The target is a YafQ family toxin from a type II toxin-antitoxin system.

Target sequence: MAKPEKTQKRADRPKQCAQTSEFKKSWDRFNRAGRRDMNDVRNVMAMLFLGQQLPAEYLDHALTGDWSGFRECHIGGDFLMIYENTRPDLITFVDLGSHSELFK

Starting nanobody, numbered sequentially along the chain: QVQLQESGGGLVQAGGSLRLSCAASERIDNLIYVGWYRQAPGKEREFVATIVDDGSIDYADSVKGRFTISRDNAKNTVYLQMNSLKPEDTAVYYCAALQSRDRMYKYYWGQGTQVTVSS

Co-folded model of the target and the binder:
């Protein structure tokens, strides 16, 4: 059992999921390249769908400035996900990439 | 440079309707996320509605069933139809949009339009 302990949080379900066109393109690019385990992304997405707090190692935090209202987490190393989850009813996955790709 | 422009605000009696529009001062392509937000005096900005380019739409609980977000692809304009307005809907309404051109992200905010609902 490598995953963090879960509490008795039965997440609100079903949460609506939105994926921007940029997220879909980045997913396809990383999936084809094969250098990243896309199951790591699926695991993070699932935790967020279930309303779970991400474990600390994902360095989940709110973005500031022009990105106010969006969040970033680290899937692993320099592999980041930008998402928006300010409502219990909808999570929007915006993009995947390295820090330099996402914050040019 | 390019700015979003809200229009359609004003003074209305409770129970009335307004339609807000959000358009760019110049053509903006590839808007992947558009949202409406509002801020009443002395309060934090709050989410109202969003539309994502995959077709997903969401609303704040306080406006569900009364407000409708829509997009006119031909005019590249986003609307917020506000029905059954209440005094607590009084706020400055902002639109915000996220553009992506080859992952060159730009997040635009409008200057706001006042909506005042009198009892």
């Amino acid at each position: 059992m490598a995953k963090p302990e879960k509490t008795q949080k039965r997440a609100d379900r079903p949460k609506q999921c939105a994926q921007t066109s940029e997220f879909k393109k980045s997913w396809d690019r990383f999936n084809r390249a094969g250098r990243r385990d896309m199951n790591d992304v699926r695991n993070v997405m699932a935790m967020l769908f279930l309303g779970q707090q991400l474990p600390a190692e994902y360095l989940d935090h709110a973005l500031t400035g022009d990105w106010s209202g969006f969040r970033e987490c680290h899937i692993g190393g320099d592999f980041l996900m930008i998402y928006e989850n300010t409502r219990p009813d909808l999570i929007t996955f915006v993009d995947l990439g390295s820090h330099s790709e996402l914050f040019k | 440079q390019v700015q979003l422009q809200e229009s359609g605000g004003g003074l209305v009696q409770a129970g009335g309707s307004l339609r807000l529009s959000c358009a760019a001062s110049e053509r903006i392509d590839n808007l992947i996320y558009v949202g409406w937000y509002r801020q009443a005096p002395g309060k934090e900005r709050e989410f109202v509605a969003t539309i994502v380019d995959d077709g997903s739409i969401d609303y704040a609980d306080s406006v569900k069933g009364r407000f409708t977000i829509s997009r006119d692809n031909a005019k590249n304009t986003v609307y917020l139809q506000m029905n059954s307005l209440k005094p607590e809907d009084t706020a400055v309404y902002y639109c915000a949009a996220l553009q992506s051109r080859d992952r060159m992200y730009k997040y635009y905010w409008g200057q706001g339009t006042q909506v005042t609902v009198s009892s």

The structures here are computed rather than measured, so every effect on binding is a prediction too.

Would Y105->P/Y107->A leave binding unaffected? No, predicted binding drops, and the starting design stays. In the binder's CDR3 loop, Y105 rests against target E22, W67 and D95 and hydrogen bonds to D95, while Y107 lies against target D66 and F70. The variant has no reliable modelled pose. Losing the rings or constraining the loop with proline could be responsible.

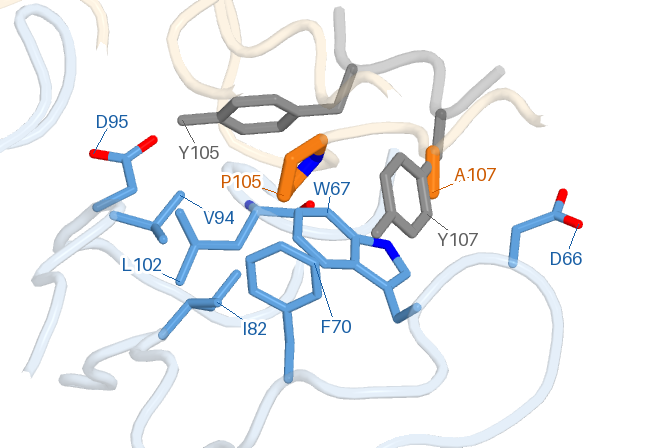
Y105->P/Y107->A is overlaid on the earlier pose, with old side chains in gray, new ones in orange and target residues, including W67, F70 and D95, in blue. In every panel, a dashed line is a polar contact in that particular model; the text follows the consensus of the predictions, so the two can differ.

Does Y33->F/Y105->F outperform the starting design? No, it is predicted to bind far more weakly. Binder Y33, in CDR1, touches target F70, and binder Y105 hydrogen bonds to target D95. Each swap removes only a hydroxyl, yet the variant cannot be placed with confidence. At least one hydroxyl seems to matter, though this round cannot say which.

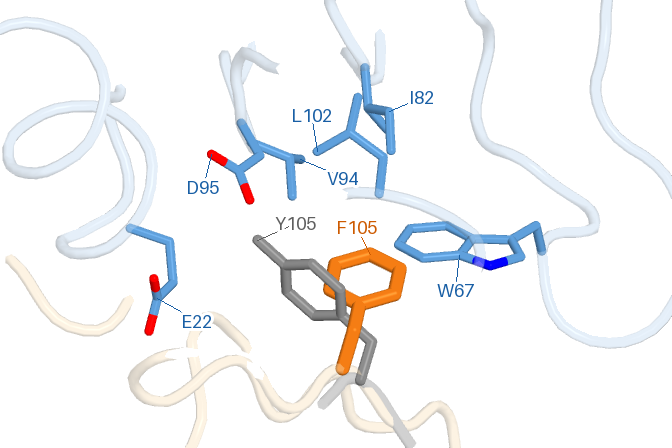
Y105->F is overlaid on the earlier pose near target E22, W67 and D95.

Is D58->Y/Y107->R a stronger binder than the starting design, or a weaker one? A far stronger one in the model, and it becomes the best design so far. In CDR2, binder D58 touched target L90 but sat near the like charge of D89. Tyrosine removes that charge, spreads across target Q16, C17, A18 and L90, and hydrogen bonds to the C17 backbone. Binder position 107 trades its contacts with target D66 and F70 for a salt bridge to E84.

The whole pose shifts as well. Binder Y33 leaves target F70 to hydrogen bond with E84, while framework residues Y37 and E44 gain contact with target T86 and a salt bridge to R87, respectively. Binder F47 loses its packing against target R87, as does binder V52 against target A18. With so much moving, the credit belongs to the pair of swaps.

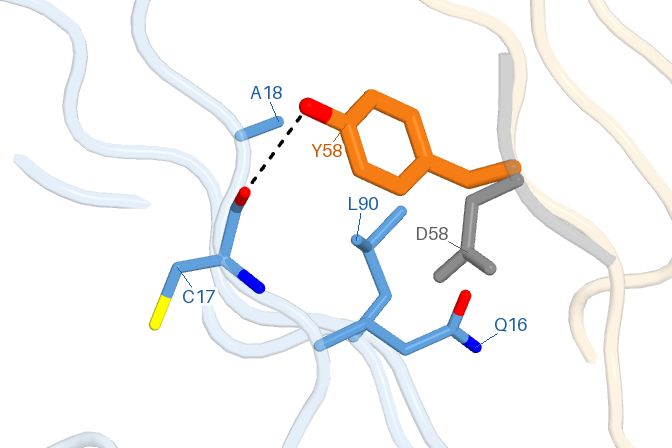
D58->Y appears beside target Q16, C17, A18 and L90, with the old binder overlaid on the new pose.

What is the predicted effect of D102->Y on binding? Decline. Binder D102, in CDR3, forms a salt bridge with target K104, whereas tyrosine finds no lasting partner. The lost charge pair or the awkwardness of a bulky, unengaged ring might contribute.

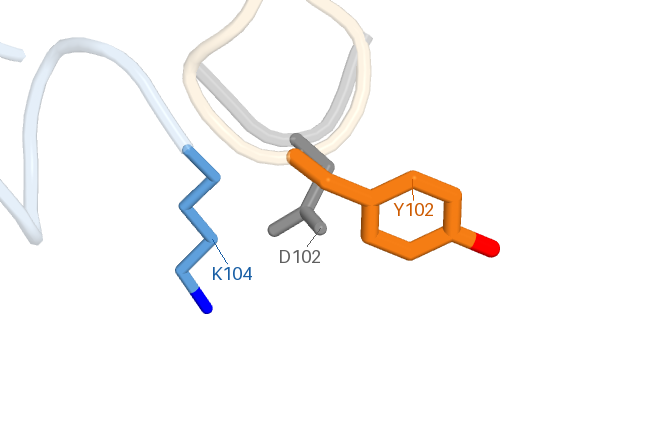
D102->Y is shown with target K104.

Is it true that D102->S would leave binding unaffected? Yes, predicted binding is essentially unchanged, and D102 stays. Serine also gives up the salt bridge to target K104 without replacing it. That suggests the bridge is dispensable, and that tyrosine's penalty has more to do with the ring itself.

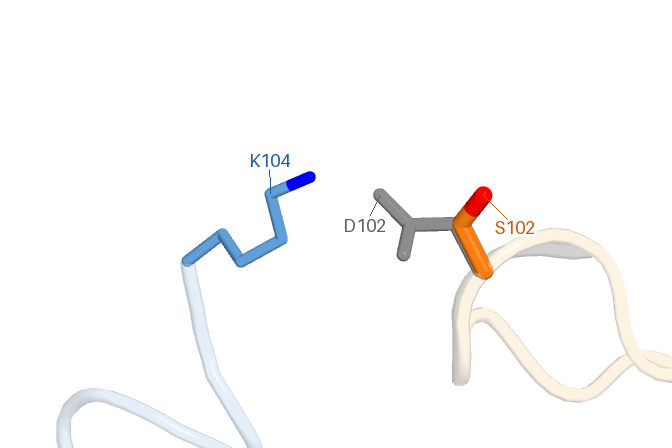
D102->S is shown with target K104.

Does Y105->I outperform the best design so far? No, its computed binding is far weaker. In the current pose, binder Y105 nestles against target W67, F70, V94 and D95 and hydrogen bonds to D95. With isoleucine, no dependable pose emerges. Hydrophobicity alone is apparently insufficient for a patch that offers both aromatic neighbors and a polar partner.

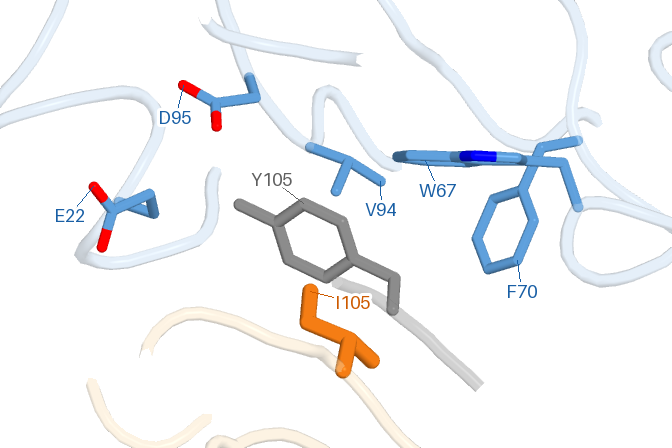
Y105->I is overlaid on the earlier pose among target W67, F70, V94 and D95.

Which better describes Y33->K, stronger or weaker? Stronger, by prediction, and the swap is kept. Binder Y33 touched target E84 and hydrogen bonded to it. Lysine makes a salt bridge with that glutamate and adds a hydrogen bond to target T92. A flexible, positive side chain seems to suit this acidic spot on the target's strands.

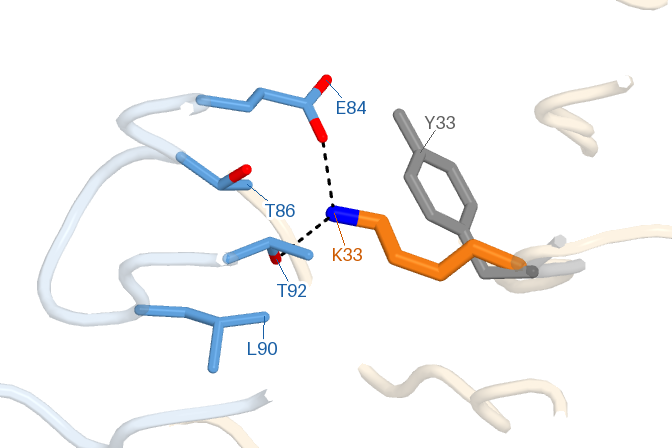
Y33->K is shown with target E84, T86, L90 and T92.

What verdict sums up the modelled effect of Y59->E on binding? Decline. Binder Y59, in CDR2, hydrogen bonds to target Q16 through its backbone, and glutamate keeps that bond. The contacts do not explain the loss.

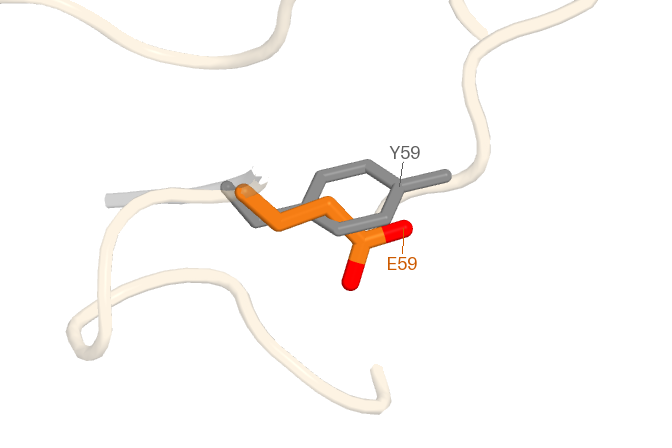
Y59->E is shown with no target residue close enough to draw.

Would K33->Y/Y105->P leave binding as it is? No, predicted binding falls sharply, and the pose becomes uncertain. The swaps remove both the lysine that holds target E84 and T92 and the tyrosine that sits against target W67, F70, V94 and D95. Going back to Y33 undoes an earlier gain, and proline probably adds to the damage.

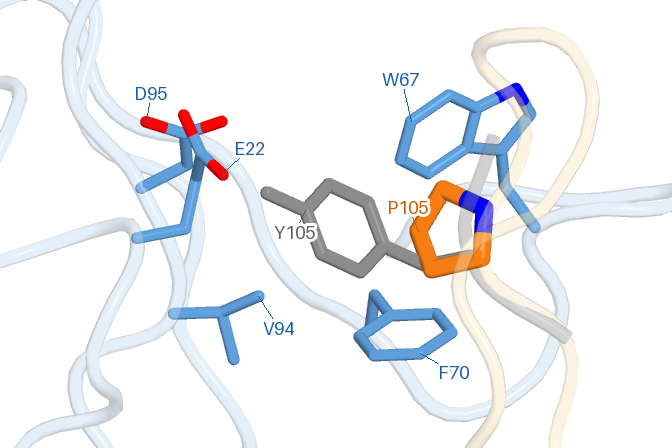
Y105->P is overlaid on the earlier pose near target W67, F70, V94 and D95.

Does Y59->D beat the best design so far? No, it is expected to bind far more weakly. The backbone bond to target Q16 survives again, while binder D102 loses its bridge to target K104, which looked dispensable earlier. Neither accounts for so large a drop. Since both acids fare poorly here, the tyrosine may help support the binder's own structure.

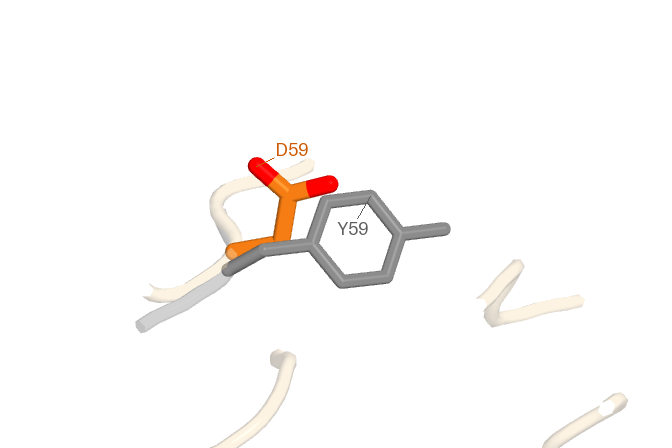
Y59->D is shown with no target residue within drawing distance.

Is Y105->S a stronger binder or a weaker one? A much weaker one in the model, with no trustworthy pose. Serine has a hydroxyl, but is probably too short to reach target D95 as tyrosine does, and it has no ring to lay against W67 and F70.

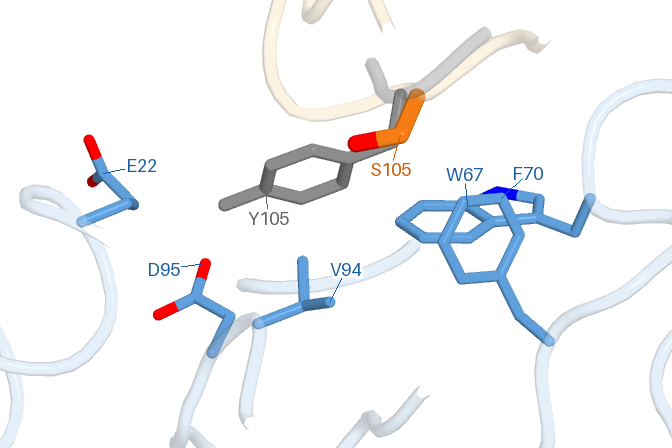
Y105->S is shown among target W67, F70, V94 and D95.

What does Y105->R mean for predicted binding? Decline, and a large one. Arginine still touches target W67 and F70 and forms salt bridges with E22 and D95, and binder K33 gains a hydrogen bond to target T86. But the contact with target V94 goes, binder R103 no longer packs against target E22, and binder D61 and D102 lose their bridges to target R13 and K104. New charge pairs apparently cannot replace the tyrosine's fit.

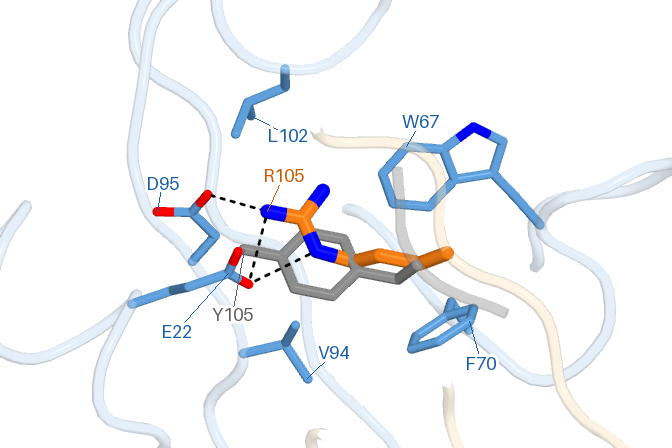
Y105->R is shown with target E22, W67, F70, V94 and D95.

Is it true that D53->K would make no difference? No, computed binding drops steeply. Binder D53, in CDR2, tucks against target S21 and hydrogen bonds to both its side chain and its backbone. The lysine variant has no convincing placement, plausibly because a long hydrogen bond donor cannot stand in for a short acceptor.

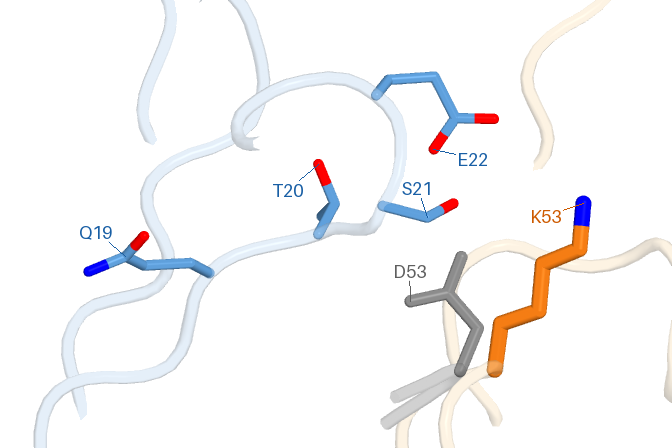
D53->K is shown beside target Q19, T20, S21 and E22.

Does D54->Y outperform the best design so far? No, it is predicted to fall far short. Binder D54 forms a salt bridge with target K24, while tyrosine makes no persistent contact. Binder K33 gains a hydrogen bond to target T86, but R103 loses its packing and bridge with target E22, and D102 its bridge with target K104. The cost seems to spread from CDR2 into CDR3.

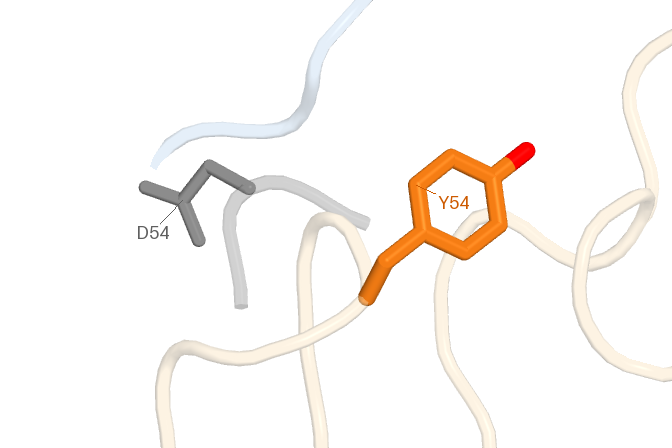
D54->Y is shown with the old binder overlaid on the new pose and no target residue near enough to draw.

Which better describes I32->V, stronger or weaker? Stronger in the model, so the swap carries forward. This CDR1 residue rests on target T20 before and after, and elsewhere binder R107 loses a hydrogen bond to the backbone of target G69. The smaller side chain may fit more easily, but the contacts do not explain the gain.

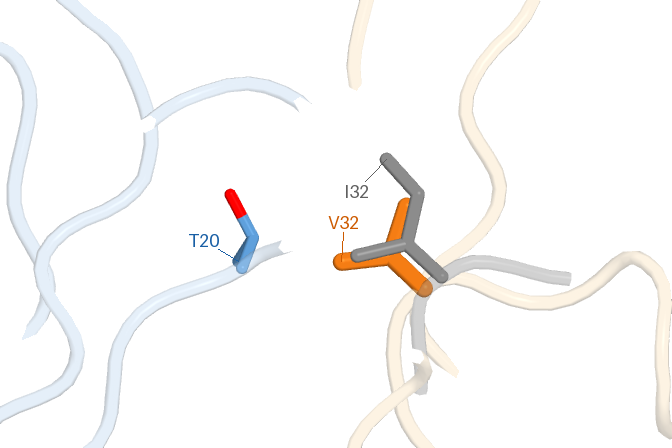
I32->V is shown next to target T20.

What verdict captures the predicted effect of R103->D on binding? Decline, by a wide margin. Although it sits near positive target R29, binder R103 bridges to target E22 and D95 and hydrogen bonds to S26 and the L96 backbone. Aspartate trades all this for a bridge to target K104, and binder D54 loses its packing against target K24. An acid is probably a poor match for a site flanked by acids.

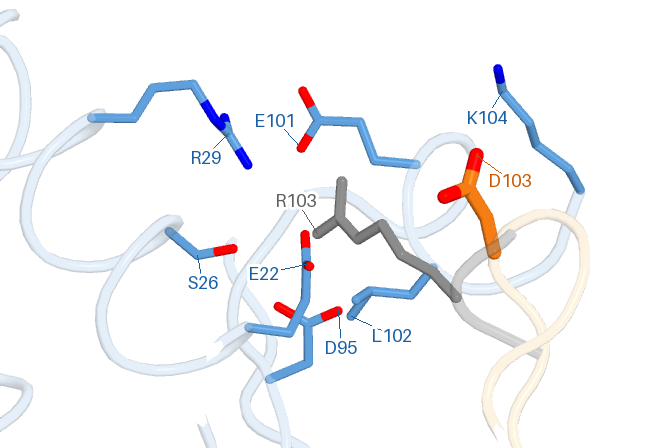
R103->D is shown among target E22, S26, R29, D95 and K104.

Would V52->Y leave binding unaffected? No, predicted binding is far weaker, and no clear pose emerges. Binder V52, in CDR2, only grazes target A18, Q19 and T20. Light contact need not mean spare room, and a tyrosine ring may crowd this stretch of the target.

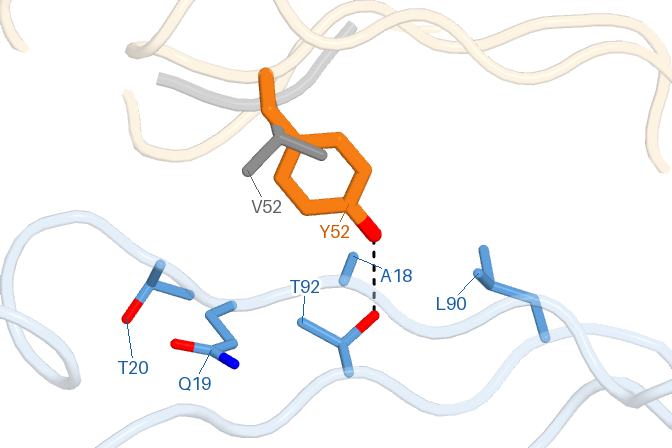
V52->Y is shown near target A18, Q19, T20, L90 and T92.

The best design overall carries I32->V/Y33->K/D58->Y/Y107->R. It has a confidently modelled interface and is predicted to bind far better than the start.

Final sequence: QVQLQESGGGLVQAGGSLRLSCAASERIDNLVKVGWYRQAPGKEREFVATIVDDGSIYYADSVKGRFTISRDNAKNTVYLQMNSLKPEDTAVYYCAALQSRDRMYKRYWGQGTQVTVSS

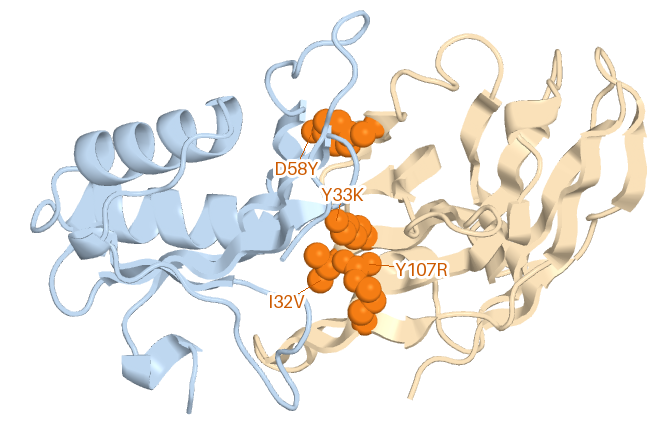
The final complex shows the target in pale blue and the binder in pale orange, with side chains that differ from the start as orange spheres.

So what does this target want from a binder? In CDR3, the predictions favor tyrosine at 105, lying against target W67, F70 and V94 and bonding to D95, and arginine at 103, pairing with target E22 and D95. They also favor positive charge facing target E84, supplied by binder K33 and R107, and tyrosine at binder 58 across target Q16 to A18 and L90, although Y58 and R107 are only tested together. Binder D53 and D54 provide short acids for target S21 and K24, and compact valines suit binder positions 32 and 52.

The predictions argue against replacing binder Y105, reversing the charge at 53 or 103, putting an acid at 59, or putting a bulky tyrosine at 52, 54 or 102. They also value some salt bridges above others: binder D102 can give way to serine at no apparent cost, while arginine at 105 adds bridges and is still expected to bind far more weakly.